Q: What is the target, and where does the binder sit?

A: The target is SirA, the sporulation inhibitor of replication protein from Priestia koreensis. The binder, a 126-residue nanobody, sits on a mostly helical surface where hydrophobic side chains lie among polar and charged ones. All structures and outcomes here are computed rather than measured, so real binding may differ.

Q: Here is the target sequence: MMRKYDIYLIEKEVANHYYQRAGLIFQLFKDFQQPSHIQYDELKKQVEYITKPLPIEELEDAIESAFLHTTAFFKGEKQYKLSILKTQSRARIKMYDRLISLEGIGGVDAETAFFEVLRKLNPYFLAMDFTKEQYGWLTPIKTKKFI

And the starting binder: DVQLVESGGGLVQAGGSLRLSCAASGFTFDDYNMYWGRQAPGKGREWVSGINFDGFFTAYASSVKGRFTISRDNAKNTLYLQMNNLKPEDTALYYCVKGDGPDLLPGIRLKGLNYWGQGTQVTVSS

Folding the sequences together gives this model.
């Protein structure tokens, strides 16, 4: 029903070397979701080494520029809501120091609109859905045969 | 079965050099981080160096940094440790170690490493 994406900005060299192995990054973050994990401090250090702080002001400028004249766009403190009534799509994006939390309800158009803003800013955003165990780079990955 | 076979150890005088090799089989070598560990007489195992799956990221224990160089040749399924300016305290049984977790950077997560070779002896005399 509700879709939730955790989105991180991956350090350039890590993204370049692991782009075809994003499953390793996903597994690291999946384990990191467990604060009671025996090795949580080590996991946290790895997350901090492989990610970058978000460029909050650039992100806010880009989001606002994209949706400034949109009737169902609402601005808050480091968070935004977008509704697209035509497809009954709603999304909320929240920004923390290193994490973007994006939630979607109904159709997918609202969260897709936020994804488009993010991927134009930086090629190294990785989006993760821990409930569905799905992940992907927001920038298109070169097509390869996987057989 | 995972097999890790170390070689290149020996007796060397302080200040000398040795190059260790580890032949790996039984797994897809270039899918895993690899490590060198060591065990000095009467002491527990300690981490020495690590290298990520493609060789770009490396890490070293502070006691060997600047003197030891880890490398890998994925075409030959072989891990290497070049040891320069050896000291008596480097005397130990050196082990090739296969990574087995979601650890991306080779120097941060060392617990739970389950695949160790038989080791090769390095003895450094004064």

How do they meet?

A: Numbering runs sequentially along each chain, not by an antibody scheme. The binder's CDR1 reaches target Arg21, and CDR2 lies against target His17 and Tyr18. From CDR3, Leu104 and Leu105 cover a hydrophobic patch including target Leu24, Ile25 and Ile50. This is the first working design, and each candidate mutates the working design of the moment.

Q: The first candidate changes phenylalanine 53 to leucine and leucine 105 to tyrosine. Phe53 rests on target Tyr18 and Arg21; Leu105 touches target Gln46, Tyr49 and Ile50. Is this deleterious to binding?

A: Yes, it is predicted to be deleterious. The binder shifts, Leu53 meets target Leu24, and Tyr105 lies against target Glu42 and Gln46. Leaving Tyr49 and Ile50 may be costly, as may CDR1 losing its bonds to target Arg21.

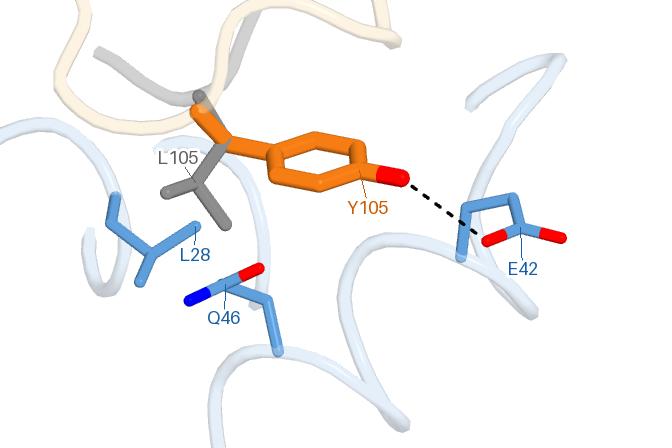
Leucine 105 to tyrosine near target Leu28, Glu42 and Gln46, with the old side chain gray, the new one orange and target residues blue. Dashes in these pictures mark polar contacts in a single prediction; a bond that most other predictions lack is treated as absent in the text.

Q: Phe56 lies on target Glu13 and His17, and Asp103 hydrogen-bonds to target Gln46. Do phenylalanine 56 to histidine and aspartate 103 to serine improve or worsen binding?

A: They worsen it in the prediction. His56 adds hydrogen bonds to both partners and Ser103 keeps its bond, though binder Asp54 stops packing against His17. New hydrogen bonds may not repay the cost of shedding water.

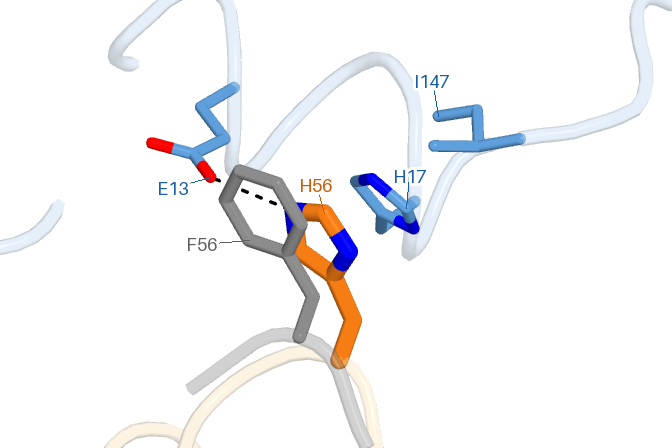
Phenylalanine 56 to histidine beside target Glu13 and His17.

Q: Binder Phe56 and Phe57 together cover target Glu13, Val14, His17 and Tyr18, while Leu104 fills the hydrophobic patch. Does binding survive phenylalanine 56 to leucine, phenylalanine 57 to glycine and leucine 104 to proline?

A: No, predicted binding weakens greatly, and no reliable arrangement emerges. Two rings disappear, and proline lacks the backbone NH that leucine can donate. Any of these could be responsible.

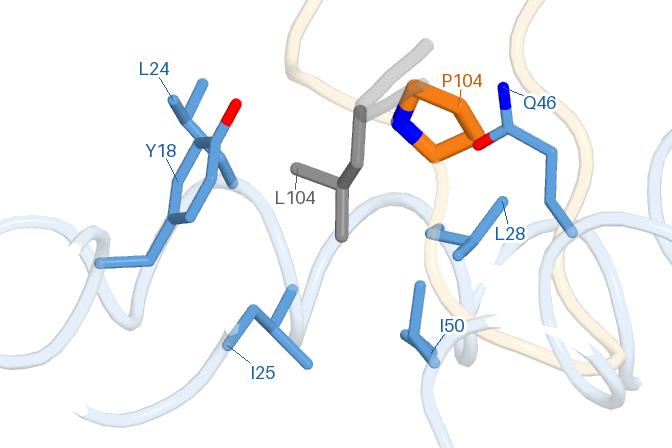
Leucine 104 to proline, overlaid on the earlier pose, among target Tyr18, Leu24, Ile25, Leu28, Gln46 and Ile50.

Q: Asp103 bonds to target Gln46, and Arg109 to target Gln39. Which way do aspartate 103 to lysine and arginine 109 to serine shift affinity?

A: Upward; predicted affinity rises, and this becomes the working design. Lys103 only grazes target Tyr18, Leu24 and Gln46, and Ser109 has no lasting partner. The binder shifts, adding contact between Phe53 and target Leu24 while CDR1 releases target Arg21. These contacts do not clearly explain the gain.

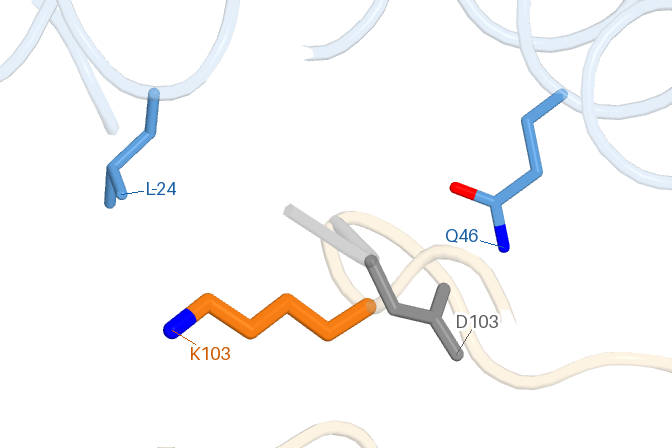
Aspartate 103 to lysine near target Leu24 and Gln46.

Q: Next come aspartate 54 to glutamate, phenylalanine 57 to asparagine and proline 102 to isoleucine. Asp54 bonds to target His17 and Arg21, Phe57 covers target Glu13, Val14 and Tyr18, and Pro102 meets target Glu42, Leu43 and Gln46. Should this bind worse than the working design?

A: Yes, it is expected to bind far worse, with no dependable placement. Lengthening the acid may misalign its bonds, and asparagine offers little hydrophobic surface, but the effects cannot be separated.

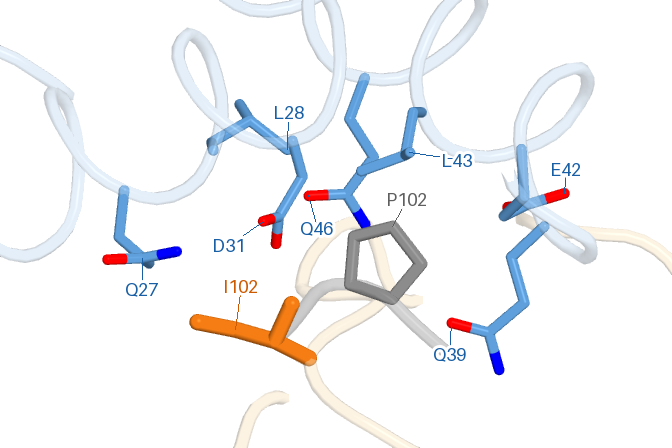
Proline 102 to isoleucine, overlaid on the earlier pose, near target Glu42, Leu43 and Gln46.

Q: How do aspartate 54 to leucine, aspartate 100 to tyrosine and leucine 105 to glutamine look? Asp54 holds target His17 and Arg21, Asp100 brushes target Gln39, and Leu105 lies on target Tyr49 and Ile50.

A: Very poor; predicted binding falls sharply and the complex is uncertain. Leucine cannot make Asp54's polar bonds, while glutamine brings an amide to a hydrophobic contact, so both are plausible causes.

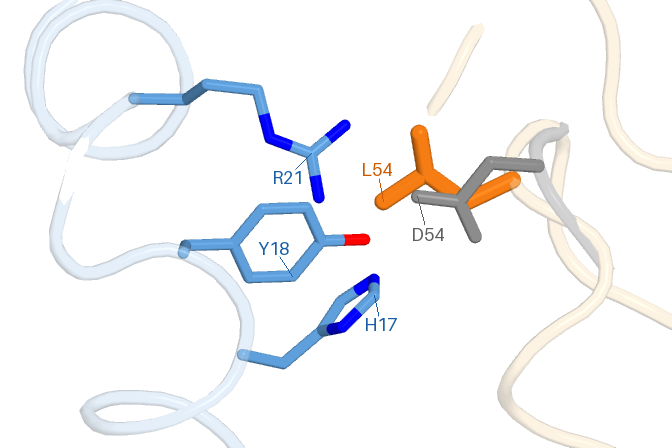
Aspartate 54 to leucine, overlaid on the earlier pose, beside target His17, Tyr18 and Arg21.

Q: Binder Asn33 has no regular contact, and Leu105 still lies on target Tyr49 and Ile50. Are asparagine 33 to tyrosine and leucine 105 to isoleucine deleterious?

A: Yes, severely so in the prediction. Tyr33 finds no steady partner. Ile105 keeps target Gln46 and Tyr49 but loses Ile50, and neighbouring Leu104 lets go of target Leu24 and Ile25. Isoleucine branches closer to the backbone, which may disturb how both residues sit.

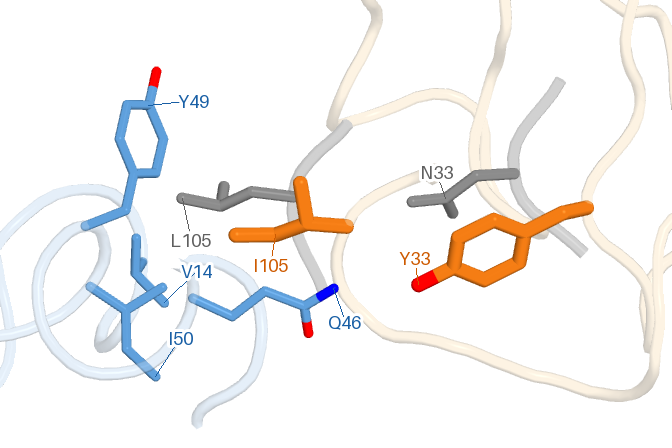
Leucine 105 to isoleucine and asparagine 33 to tyrosine, with target Val14, Gln46, Tyr49 and Ile50.

Q: Asp100 skims target Gln39, and Pro102 meets target Glu42, Leu43 and Gln46. Do aspartate 100 to proline and proline 102 to leucine help or hurt?

A: Neither; predicted binding is about the same, and the working design stays. Pro100 has no stable contact, Leu102 brushes target Arg21 and Leu24, and binder Phe53 leaves target Tyr18. Pro102's contacts appear dispensable.

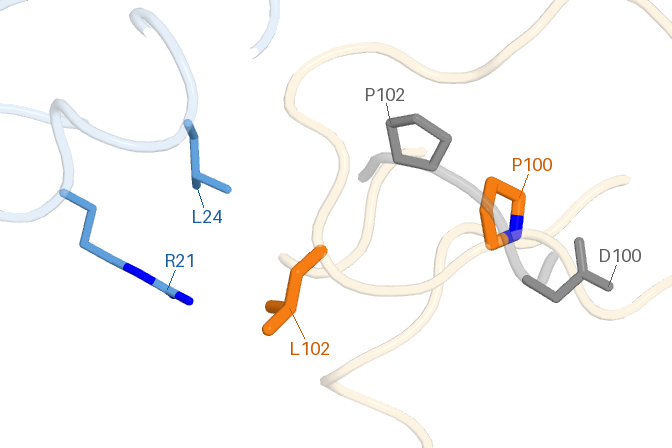
Proline 102 to leucine and aspartate 100 to proline, with target Arg21 and Leu24.

Q: Gly101 and Lys103 touch the target only lightly, while Leu105 covers target Tyr49 and Ile50. Does binding withstand glycine 101 to tyrosine, lysine 103 to isoleucine and leucine 105 to serine?

A: No, it is predicted to weaken drastically, leaving no trustworthy pose. Serine is probably too small and polar to replace Leu105, although the two other mutations could also distort the loop.

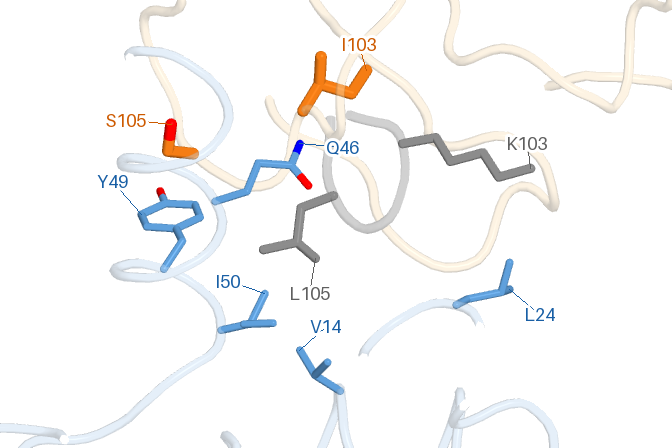
Leucine 105 to serine and lysine 103 to isoleucine, overlaid on the earlier pose, with target Leu24, Gln46, Tyr49 and Ile50.

Q: Phe56 now rests on target His17, Pro102 on target Glu42, Leu43 and Gln46, and Gly107 just reaches Glu42. Where do phenylalanine 56 to tyrosine, proline 102 to tyrosine and glycine 107 to alanine take affinity?

A: Downward; predicted affinity drops. Yet Tyr56 adds target Glu13, and Tyr102 packs widely and hydrogen-bonds to target Asp31 and His37, while Ala107 changes little. The contacts do not account for the loss.

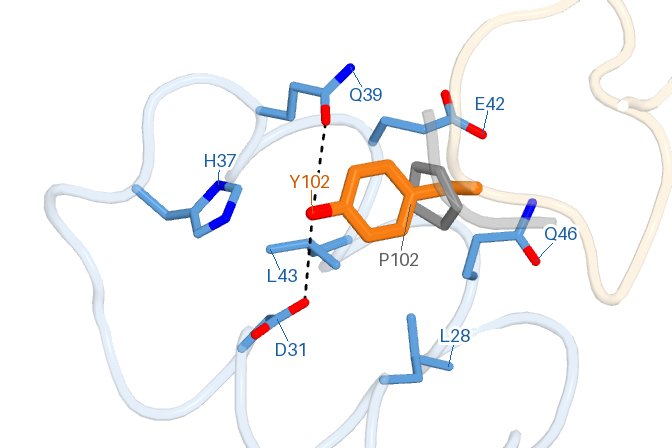
Proline 102 to tyrosine among target Leu28, Asp31, His37, Gln39 and Leu43.

Q: Consider proline 102 to glutamine, glycine 107 to serine and isoleucine 108 to serine. Pro102 and Gly107 sit as before, and Ile108 no longer holds the target. Should this candidate bind worse?

A: No, it is expected to bind better, and becomes the working design. Gln102 hydrogen-bonds to target Arg21, Ser108 bonds to target Glu42 through backbone and side chain, and Ser107 grazes target Gln39 and Glu42. Polar residues plausibly suit these charged edges.

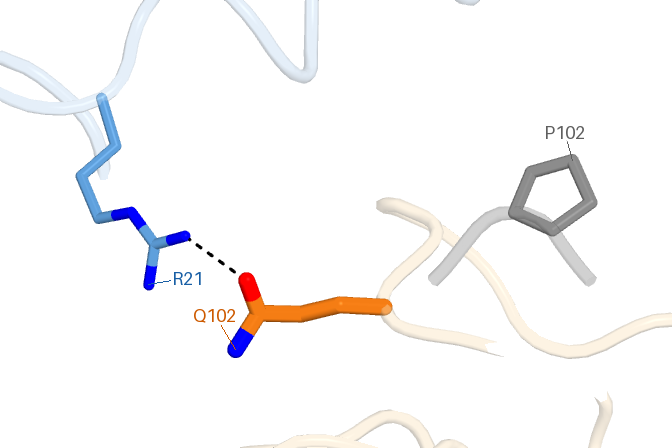
Proline 102 to glutamine beside target Arg21.

Q: Phe56 now spans target Glu13, Val14, His17 and Tyr18, and Leu105 covers target Gln46, Tyr49 and Ile50. How do phenylalanine 56 to arginine and leucine 105 to isoleucine look?

A: Very poor; modelled binding deteriorates greatly. Arg56 bonds to His17 and touches Tyr18 but loses Glu13 and Val14, and Ile105 keeps only Gln46. Lost hydrophobic packing at both positions is the likely reason.

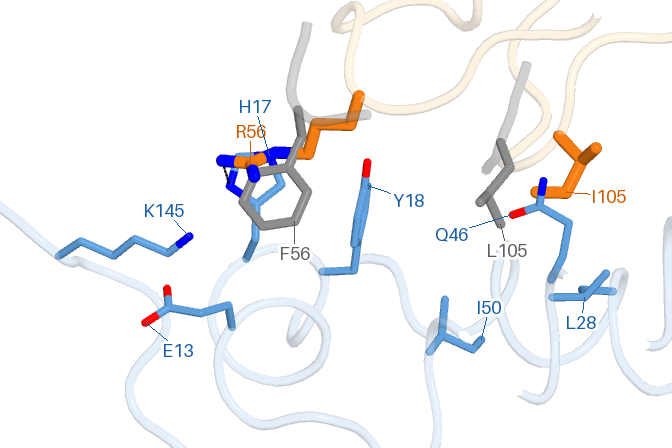
Phenylalanine 56 to arginine and leucine 105 to isoleucine, with target His17, Tyr18, Gln46 and Ile50.

Q: Are aspartate 54 to tyrosine, phenylalanine 56 to leucine and phenylalanine 57 to tyrosine deleterious? Asp54 bonds to target His17 and Tyr18, Phe56 covers that same stretch, and Phe57 meets target Val14, Tyr18, Tyr49 and Ile50.

A: Yes, strongly in the prediction, which cannot place the binder with confidence. Replacing a compact acid, removing a ring and adding a hydroxyl may together spoil the fit of CDR2.

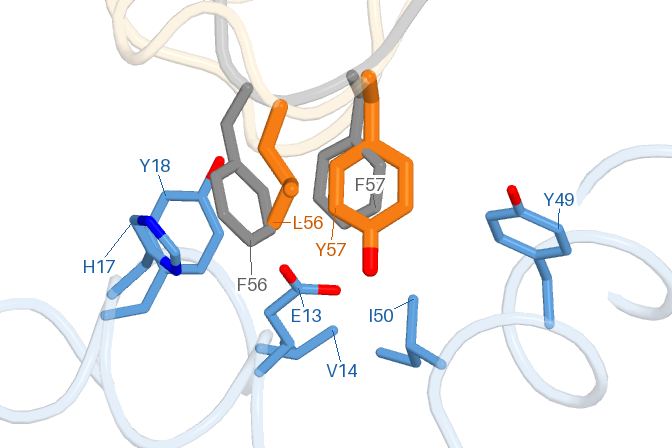
Phenylalanine 57 to tyrosine and phenylalanine 56 to leucine, with target Val14, His17, Tyr18, Tyr49 and Ile50.

Q: Phe53 lies on target Tyr18 and Leu24, Gln102 bonds to target Arg21, and Ser109 is free. Do phenylalanine 53 to tryptophan, glutamine 102 to proline and serine 109 to asparagine improve or worsen binding?

A: They are predicted to worsen it. Trp53 adds contact with Arg21, but Pro102 merely brushes Leu24, and Asn109 skims target Gln39 and Glu42. Losing glutamine's hydrogen bond may contribute.

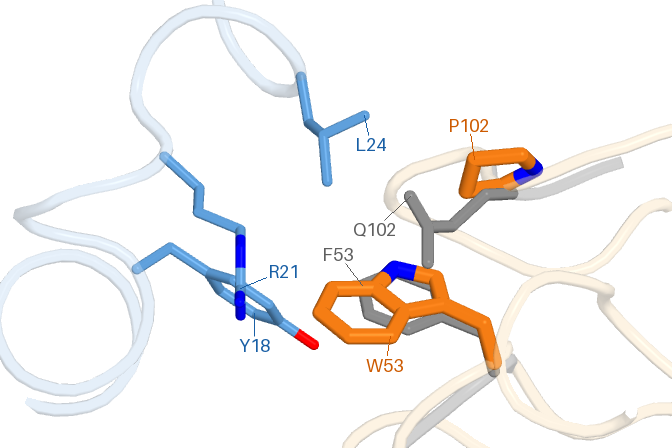
Phenylalanine 53 to tryptophan and glutamine 102 to proline, with target Tyr18, Arg21 and Leu24.

Q: Phe57 and Leu105 share target Tyr49 and Ile50, and Ser107 grazes target Gln39 and Glu42. Does binding survive phenylalanine 57 to isoleucine, leucine 105 to histidine and serine 107 to arginine intact?

A: No, predicted binding weakens. Ile57 hardly reaches target Tyr18 and Tyr49, His105 keeps target Gln46 and Tyr49, and Arg107 makes only glancing contacts. Neither 57 nor 105 now covers Ile50, which may explain the drop.

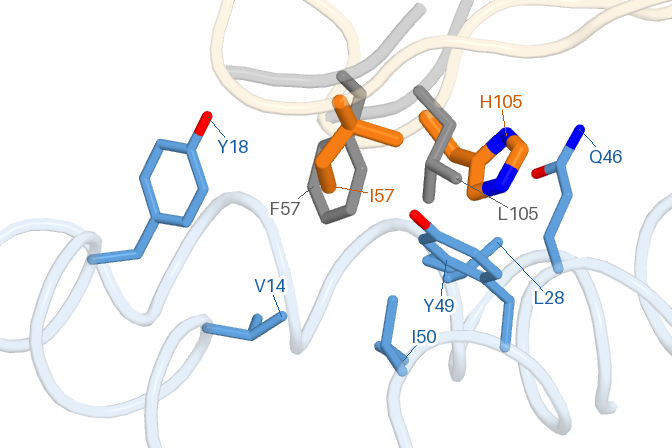
Leucine 105 to histidine and phenylalanine 57 to isoleucine, with target Val14, Tyr18, Gln46, Tyr49 and Ile50.

Q: Asn52 hydrogen-bonds to target Tyr18, while Gly101 and Lys111 have no lasting contacts. Which way do asparagine 52 to isoleucine, glycine 101 to arginine and lysine 111 to arginine move affinity?

A: Upward in the prediction, making this the working design. Ile52 only brushes Tyr18, and neither arginine holds the target. Elsewhere, binder Lys103 gains a salt bridge to target Asp31, Leu104 gains a backbone bond to target Gln46, and Leu105 trades target Tyr49 for Gln39. The benefit may be indirect, through resettling of CDR3.

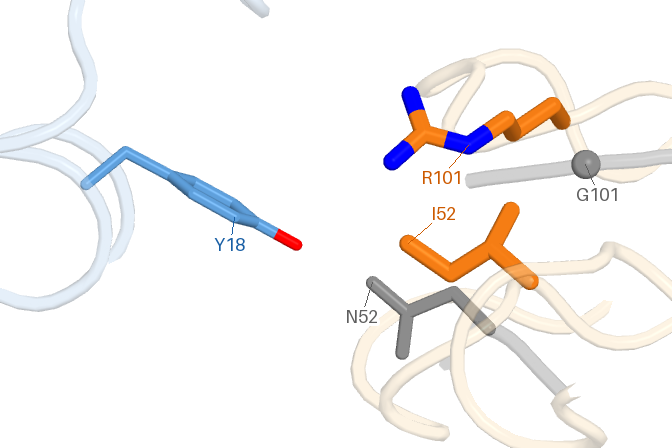
Asparagine 52 to isoleucine and glycine 101 to arginine, with target Tyr18.

Q: Take isoleucine 52 to arginine, phenylalanine 57 to tyrosine and arginine 111 to glutamate. Ile52 grazes target Tyr18, Phe57 lies on target Val14, Tyr49 and Ile50, and Arg111 is free. Should this bind worse?

A: Yes, it is expected to bind far worse, without a credible pose. Arg52 could crowd the interface and Tyr57 could bury a hydroxyl, but the charge reversal at 111 cannot be excluded.

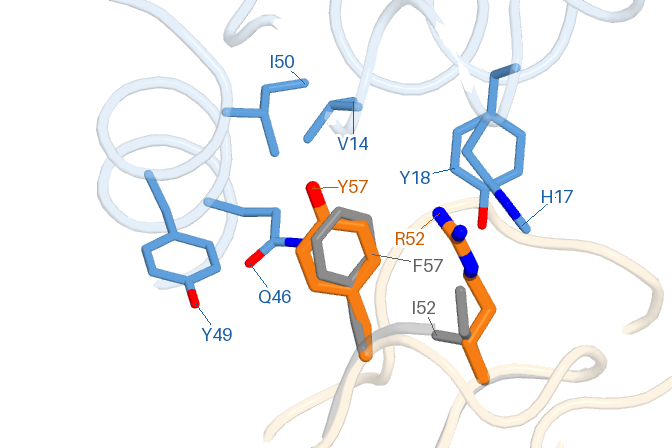
Phenylalanine 57 to tyrosine and isoleucine 52 to arginine, overlaid on the earlier pose, with target Val14, Tyr18, Tyr49 and Ile50.

Q: Which design comes out best?

A: The working design carrying Ile52, Arg101, Gln102, Lys103, Ser107, Ser108, Ser109 and Arg111. It has a confidently modelled interface and is predicted to bind far better than the start.

Its sequence is: DVQLVESGGGLVQAGGSLRLSCAASGFTFDDYNMYWGRQAPGKGREWVSGIIFDGFFTAYASSVKGRFTISRDNAKNTLYLQMNNLKPEDTALYYCVKGDRQKLLPSSSLRGLNYWGQGTQVTVSS

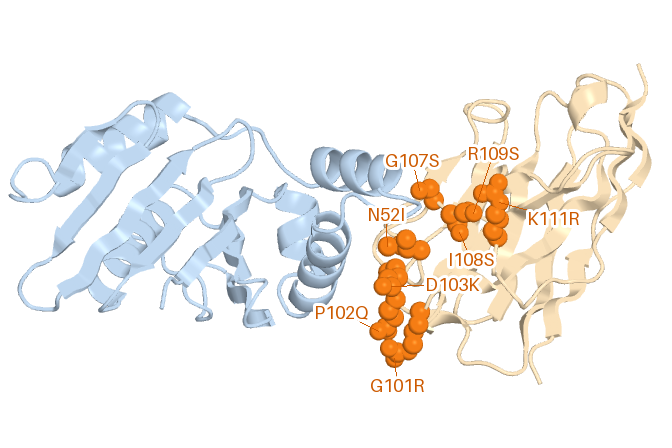
The final complex, with the target pale blue, the binder pale orange and side chains that differ from the start as orange spheres.

Q: What does this target want from a binder?

A: The predictions favor a hydrophobic core in CDR2 and CDR3. Binder Phe53 covers target Leu24, Phe56 covers target Val14, His17 and Tyr18, and Phe57 covers target Val14, Tyr49 and Ile50. Leucine suits 104, against target Tyr18, Leu24 and Ile25, and 105, beside target Leu43 and Gln46.

Around that core they favor matched polar groups on the binder: Asp54 for target His17 and Tyr18, Gln102 for target Arg21, Lys103 for target Asp31, and the backbone of Ser107 for target Gln39.

They disfavor replacing Asp54, the three phenylalanines or the two leucines, even with close relatives. Every candidate doing so fares worse, although mutations always come in groups, so individual blame is uncertain. Avoid trading that core for extra hydrogen bonds or bulk; the predicted gains come from leaving it in place and tuning its surroundings.